Designing a minibinder against D-dopachrome decarboxylase

The target is D-dopachrome decarboxylase from Percomorphaceae.

Target sequence: MPFIELQSNLPAGQFSEAFLKRLCSSTAAALGKPEDRMNVVVTPGLPMLIAGSTSPCVILSVSAIGVTDTAEKNKEHSAKIFEFLTKELDLNQDRIVIMFNALEPHQVGKKGTVMSFL

Starting binder: GLEELERRLKEINRRIRAERDVREIERLMFEYMRVGREYLREEAREGLITRKQLEDKFRRLRELRRRIKREVREGKLDVKKELYEIKEIVFYF

The two are predicted to dock like this:
């Protein structure tokens, strides 16, 4: 049950439904997860700074159980996802930051409880 | 119904979490899968998932069962990881 959150100062028009689907497919492939297990949110038009600049930029958060918990895994994920974002959004690598979070089942709520207790 | 089947799944999960014996854990995980298939059939009967989704979830459970058997045989079962995978199939679309 991976969670993908893209925050950007790019305008909402850059983030079509088609882009959402491509982001979902790309991140699913990078994590080795089926697309139907992905949860994706895009928040455009934000006031943002990366490295002191308000130029177009993206912060992507990638949170999952079991696949974002080591540097080695995340290095591979990062390489694939950076390739997608730079190409899709025409951004320099210096304008993209990816945050990886290792989740545990107790941190994921489902059916009024947590995955630990299902 | 779905509520009763969910209660049974939670009880099996509680027993797995309290168990230390890998052979009993394996047995309980397969019992969880059996009840999980009943849960998924009921979801399909109520129209909450399609027949195609039901068939795909059953395929994923069969593959996972084979993996778990192998991991137990090799002395390498990661209980938390594999139990989470079962739950993800049963409770996630």
């Amino acid at each position: 049950m991976p969670f993908i959150e893209l925050q950007s100062n790019l305008p909402a028009g850059q983030f079509s439904e088609a882009f959402l689907k491509r982001l979902c497919s790309s991140t699913a492939a990078a994590l080795g997860k089926p697309e139907d297990r992905m949860n994706v949110v895009v928040t455009p038009g934000l006031p943002m700074l990366i490295a002191g600049s308000t130029s177009p930029c993206v912060i992507l958060s990638v949170s999952a159980i079991g696949v974002t918990d080591t540097a080695e895994k995340n290095k591979e994920h990062s390489a694939k996802i950076f390739e997608f974002l730079t190409k899709e959004l025409d951004l320099n690598q210096d304008r993209i930051v990816i945050m990886f979070n290792a989740l545990e089942p107790h941190q994921v709520g489902k059916k009024g409880t947590v995955m630990s207790f299902l | 119904g779905l509520e009763e089947l969910e209660r049974r799944l939670k009880e099996i999960n509680r027993r797995i979490r309290a168990e230390r014996d890998v052979r009993e854990i394996e047995r309980l995980m397969f019992e969880y899968m059996r009840v999980g298939r009943e849960y998924l059939r009921e979801e399909a009967r109520e129209g909450l998932i399609t027949r195609k989704q039901l068939e795909d979830k059953f395929r994923r459970l069969r593959e996972l069962r084979r993996r778990i058997k192998r991991e137990v045989r090799e002395g390498k079962l990661d209980v938390k990881k594999e139990l989470y995978e079962i739950k993800e199939i049963v409770f996630y679309f």

All structures and binding outcomes here are computed predictions rather than measurements.

The first round makes R60E in the binder's third helix, and the variant is predicted to bind far more tightly than the start. Arg60 lies against the target's Pro34 and forms a salt bridge with its Asp36, but also brings a positive charge close to its Arg37. Glu60 gives up those contacts and pairs with Arg37. Turning that repulsion into an attraction probably explains the gain, perhaps helped by the binder's Asp56 no longer sitting close to the target's Asp36. The R60E design becomes the incumbent, the best so far and the base for further edits.

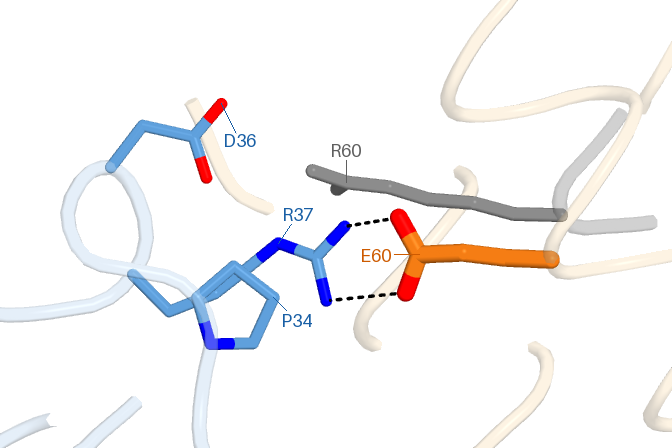
R60E beside target Pro34, Asp36 and Arg37, with the old side chain gray, the new one orange and target residues blue. Here and below, any dashes link polar atoms that lie close in one sampled model; the discussion ignores those that don't recur across predictions.

Round two, K87L in the fourth helix, comes out behind in the prediction. Lys87 hydrogen-bonds to the backbone of Met115, Ser116 and Leu118 at the target's C-terminus. Leucine still rests against Leu118 and adds contact with Met115, but its side chain cannot donate a hydrogen bond. Nonpolar contact seems a poor trade for the amine, so Lys87 stays.

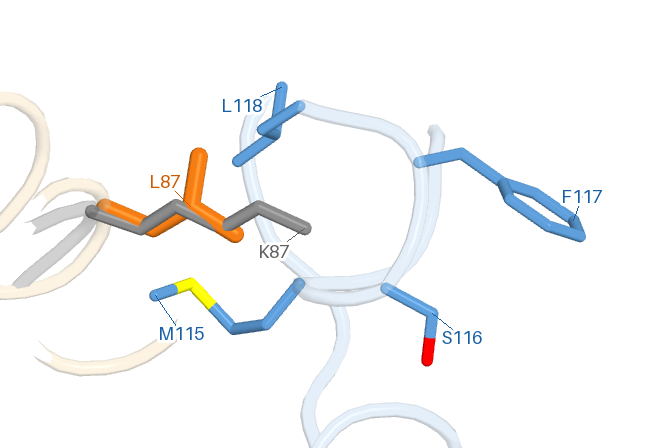
K87L with target residues Met115 through Leu118.

Round three tries Q53F in the third helix and is predicted to bind more weakly than the incumbent. Gln53 has no consistent partner on the target, and phenylalanine only grazes the target's Asp36. That aspartate gains a salt bridge to the binder's Lys57 but also ends up near its Glu60, while the binder's Tyr32 loses a hydrogen bond to the target's Leu118 backbone. These mixed changes offer no single cause, and the edit is dropped.

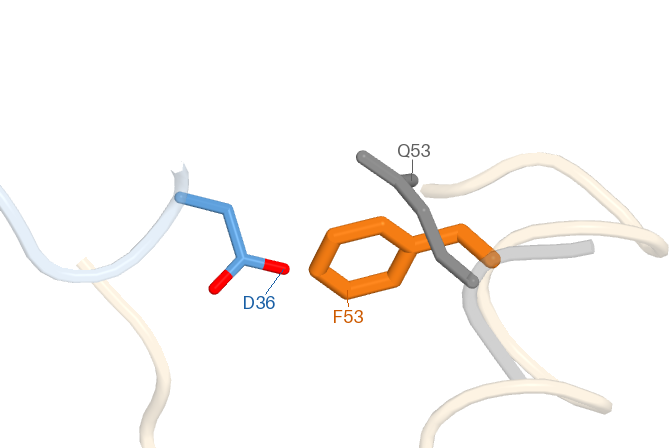
Q53F with the target's Asp36.

With E85Y and K87W together, round four falls far behind in the prediction. In the incumbent, Glu85 forms a salt bridge with the target's Lys33, and Lys87 holds the target's C-terminal backbone. Bulky aromatics replace both charges on the fourth helix. The variant cannot be placed reliably on the target, so its contacts are unknown, and neither edit can be blamed alone.

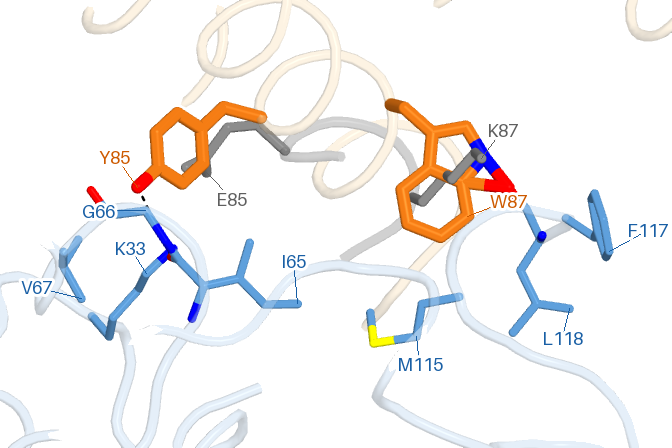
E85Y and K87W among target residues including Lys33, Ile65, Met115 and Leu118.

Round five combines K10R and E88R, and predicted binding is much weaker. The binder's Lys10, in the first helix, leans on the target's Leu118. Its Glu88, in the fourth, pairs with the target's Lys33 and Arg37 and hydrogen-bonds to the Met1 backbone. Putting arginine between those positive residues is the likelier problem, though the edits are not separated and no dependable complex emerges.

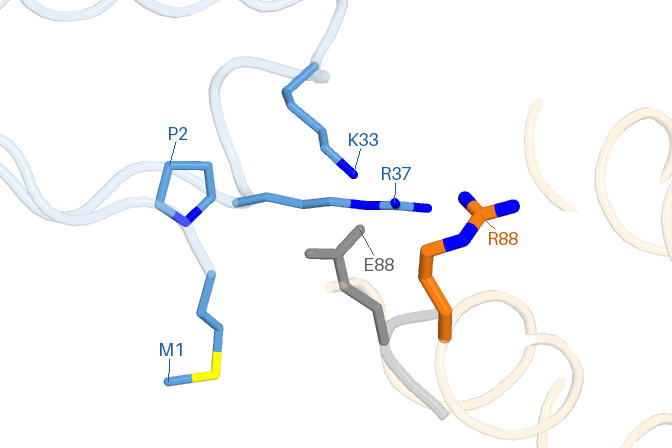
E88R with target Met1, Pro2, Lys33 and Arg37.

In round six, E6L leaves predicted binding essentially unchanged. This first-helix position only brushes the target's Lys111 and Leu118, whether it holds glutamate or leucine. A salt bridge appears between the binder's Glu43 and the target's Lys111 without evident benefit, and the incumbent keeps Glu6.

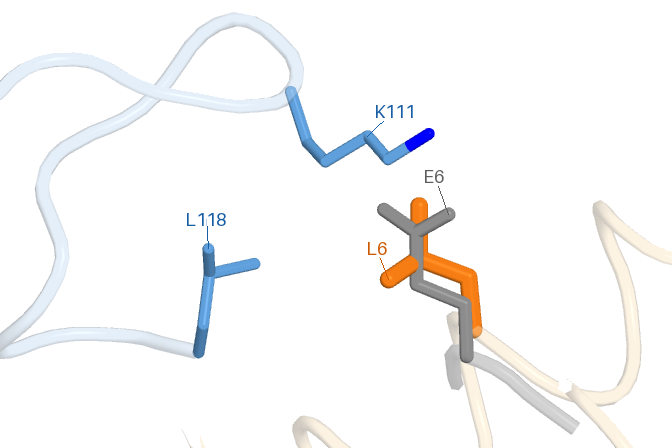
E6L with target Lys111 and Leu118.

Round seven makes Y32M in the second helix, which comes out behind in the prediction. Tyr32 both presses against the target's Leu118 and hydrogen-bonds to its backbone, whereas methionine keeps no lasting contact. The rigid ring and its hydroxyl apparently serve this spot better than a flexible nonpolar chain, and tyrosine is retained.

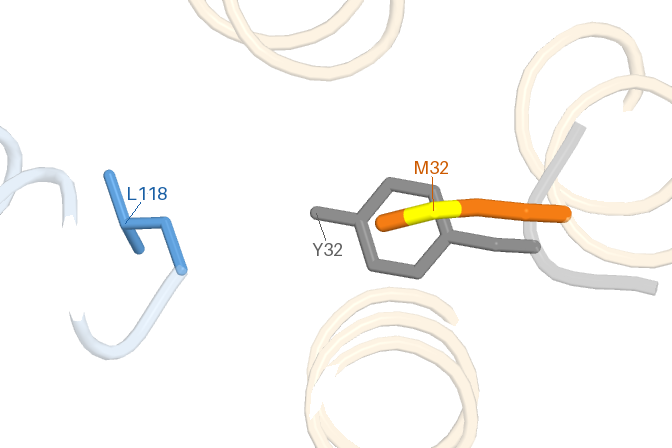
Y32M with the target's Leu118.

Q53Y and Y84I, in round eight, finish about level with the incumbent in the prediction. Tyr53 reaches the target's Asp36, which glutamine does not engage. On the fourth helix, Tyr84 sits against the target's Ile65 and Met115 and hydrogen-bonds to its Met1 backbone; isoleucine keeps Ile65, exchanges Met115 for Pro105 and loses the bond. Elsewhere the binder gains salt bridges but sheds hydrogen bonds to the target's C-terminus. Gains and losses may cancel, and neither edit is kept.

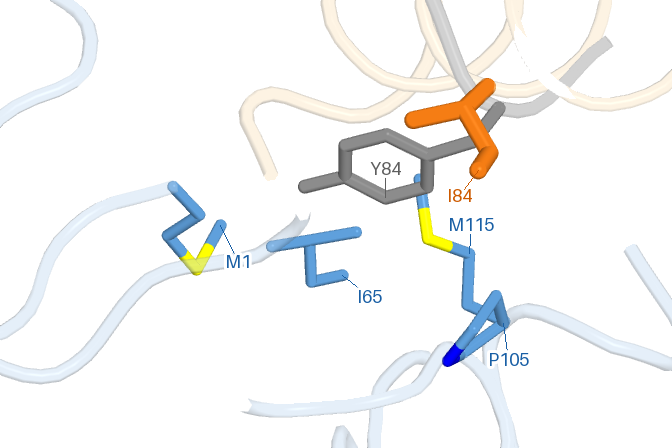
Y84I with target Met1, Ile65, Pro105 and Met115.

Round nine, E88Q, is predicted to bind more weakly. Glutamine has nearly the shape of glutamate and still lies against the target's Arg37, but the salt bridges to Lys33 and Arg37 disappear. So do the hydrogen bonds from binder positions 88 and 84 to the target's Met1 backbone. This suggests that the charge itself matters, and Glu88 stays.

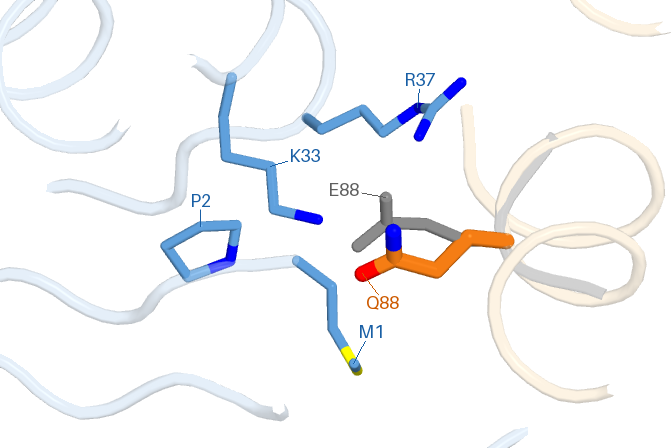
E88Q with target Met1, Pro2, Lys33 and Arg37.

E60K puts round ten far behind the incumbent in the prediction. Lysine abandons the salt bridge with the target's Arg37 and pairs with its Asp36, as the starting arginine does. Both positive residues thus find a partner, yet both fare much worse than glutamate. Complementing Arg37 appears to be worth more from this position than complementing Asp36.

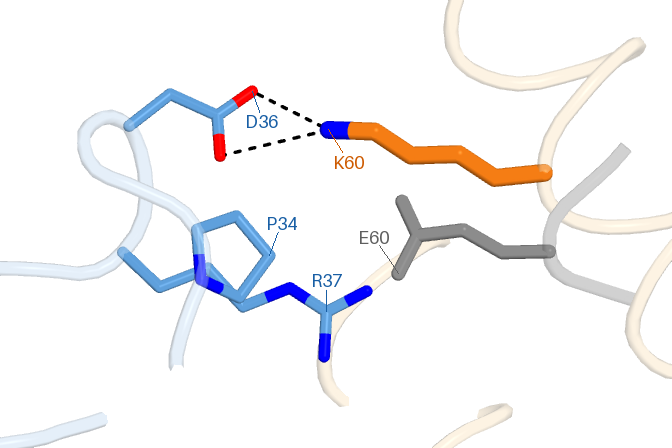
E60K with target Pro34, Asp36 and Arg37.

Round eleven tries K87H and is predicted to bind far more weakly. The modelled placement is too uncertain to show what histidine touches. It is shorter than lysine and mostly uncharged at neutral pH, so it plausibly cannot reproduce the bonds to the target's Met115, Ser116 and Leu118 backbone.

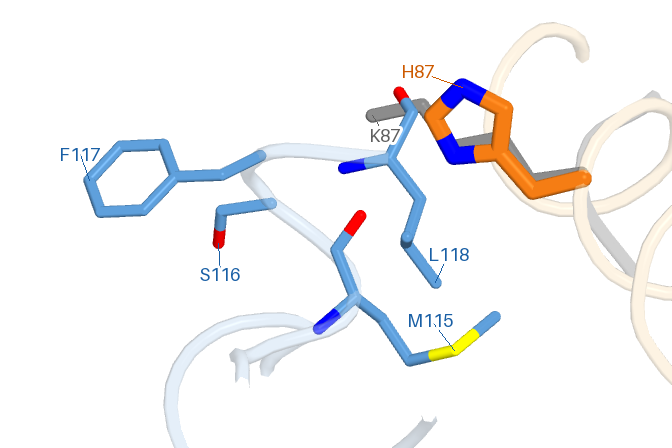
K87H with target residues Met115 through Leu118.

Round twelve pairs Y84F with E88P and loses heavily in the prediction. Both original residues hydrogen-bond to the target's Met1 backbone. Phenylalanine lacks the hydroxyl, while proline removes the charge facing the target's Lys33 and Arg37 and may distort the fourth helix. Without a trustworthy complex, these remain possibilities. The incumbent still carries only R60E.

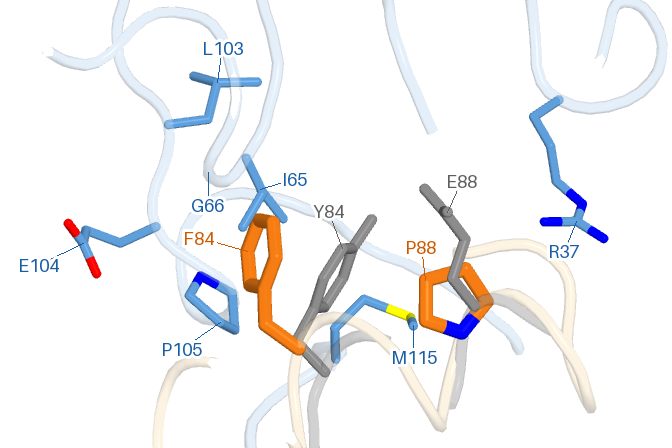
Y84F and E88P laid onto the earlier design's pose, with target residues including Arg37, Ile65, Pro105 and Met115.

Round thirteen makes Y92H and F93A in the binder's tail and comes out ahead in the prediction. Tyr92 lies against the target's Met1, Asp36 and Arg37, and hydrogen-bonds to Asn39 and the backbone of Arg37 and Met38. His92 merely skims the target, and Ala93 loses the faint contact Phe93 has with the target's Asp36 and Lys110. The binder's Lys57 gains a salt bridge to Asp36, while its Tyr32 loses the hydrogen bond to the target's Leu118. The contacts do not readily explain the improvement, and neither edit can be credited alone. Both pass into the new incumbent.

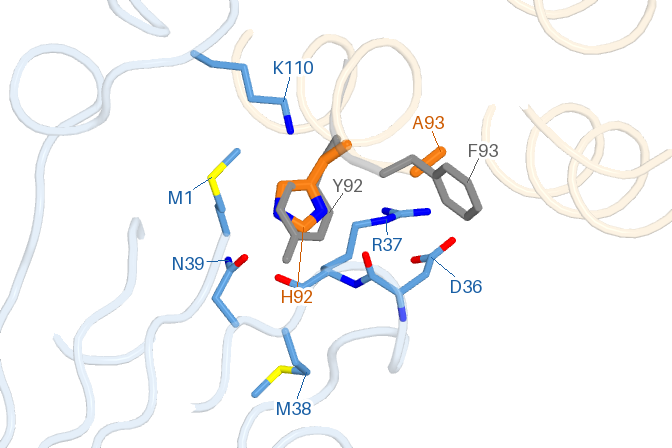
Y92H and F93A with target Met1, Asp36 through Asn39, and Lys110.

In round fourteen, E6S with N13Y is predicted to bind much more weakly than this incumbent. The binder's Glu6 is peripheral, but Asn13, also in the first helix, touches the target's Leu118 and hydrogen-bonds to the backbone of Ser116 and Leu118. No reliable binding arrangement is found for the variant. Since position 6 tolerates leucine, suspicion falls on the large tyrosine at 13, although that edit is not tested alone.

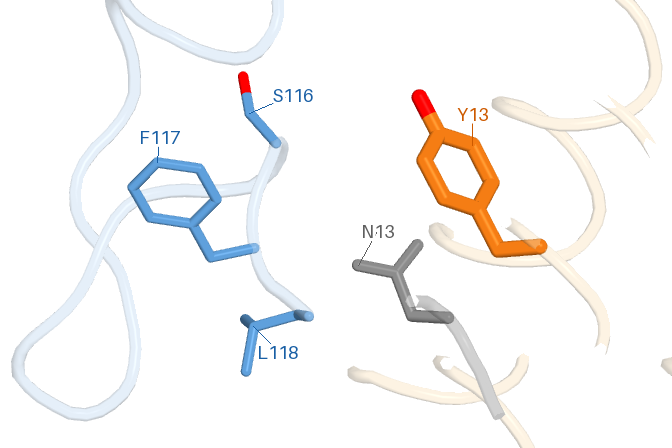
N13Y with target Ser116, Phe117 and Leu118.

Round fifteen, K87I plus E88I, trails by a wide margin in the prediction. Ile87 contacts the target's Met115 and Leu118, and Ile88 its Arg37, but the backbone hydrogen bonds and salt bridges of the original pair are gone. As with K87L and E88Q, keeping contact while removing the polar interactions seems insufficient. The incumbent stands.

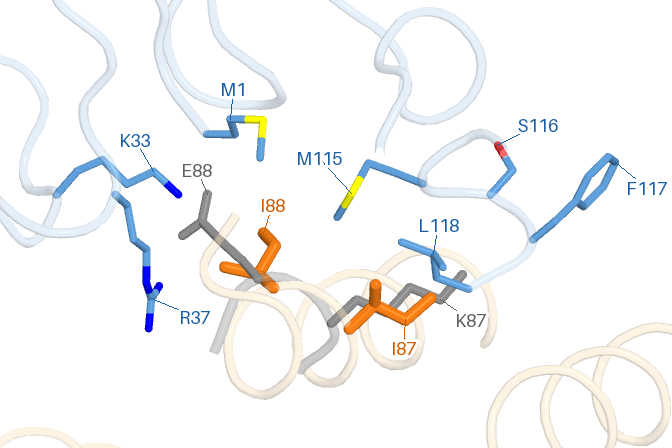
K87I and E88I with target Met1, Lys33, Arg37 and Met115 through Leu118.

Round sixteen makes K57Y in the third helix and is predicted to bind more tightly. Lys57 pairs with the target's Asp36 but sits close to the positive Arg37. Tyrosine hydrogen-bonds to Asp36 and lies against Arg37, which probably keeps a useful polar contact while relieving the repulsion. The binder's Phe91 and the backbone of its Ala93 also pick up the target's Lys110, although its Glu88 loses the salt bridge to Arg37. The edit is kept.

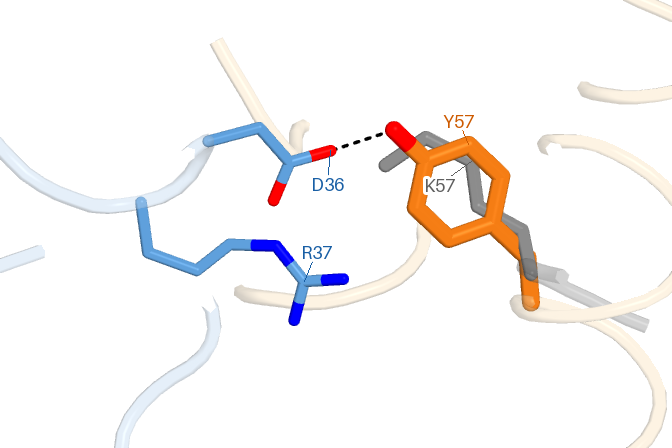
K57Y with target Asp36 and Arg37.

The best design overall carries K57Y, R60E, Y92H and F93A. It is predicted to bind far more tightly than the start, with a confidently modelled interface.

Final binder: GLEELERRLKEINRRIRAERDVREIERLMFEYMRVGREYLREEAREGLITRKQLEDYFRELRELRRRIKREVREGKLDVKKELYEIKEIVFHA

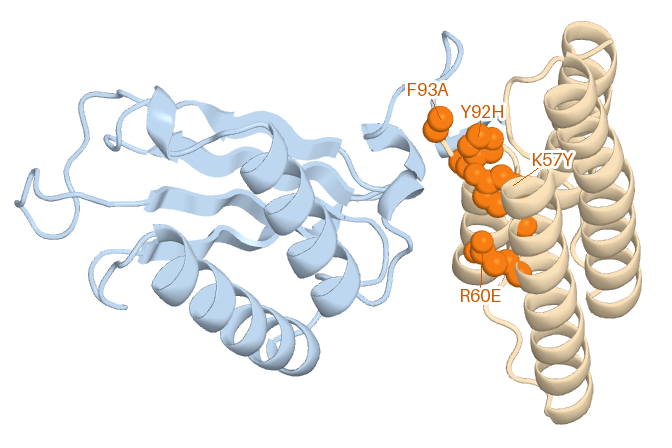
The whole final complex, with the target pale blue, the binder pale orange and side chains that differ from the start as orange spheres.

The predictions favor a binder that meets the target's C-terminal backbone with hydrogen-bonding side chains, Lys87 and Asn13, and surrounds the target's Leu118 with Tyr32, Lys10 and Phe91. The binder's Tyr84 covers the target's Ile65 and Met115, though isoleucine there is tolerated alongside Q53Y. Its Arg17 and Tyr39 contact the target's Phe117 and Lys111 respectively, but are never varied.

Around the target's Lys33 and Arg37, the predictions favor negative charge: glutamate at binder positions 60 and 88, with Glu85 also pairing with Lys33. Position 57 does better with a neutral tyrosine that can engage both Asp36 and Arg37 on the target, and the binder's tail does better with His92 and Ala93 taken together. The things to avoid are positive charge near the target's Arg37, loss of the acid at 88 or the tyrosine at 32, and nonpolar or aromatic replacements for Lys87.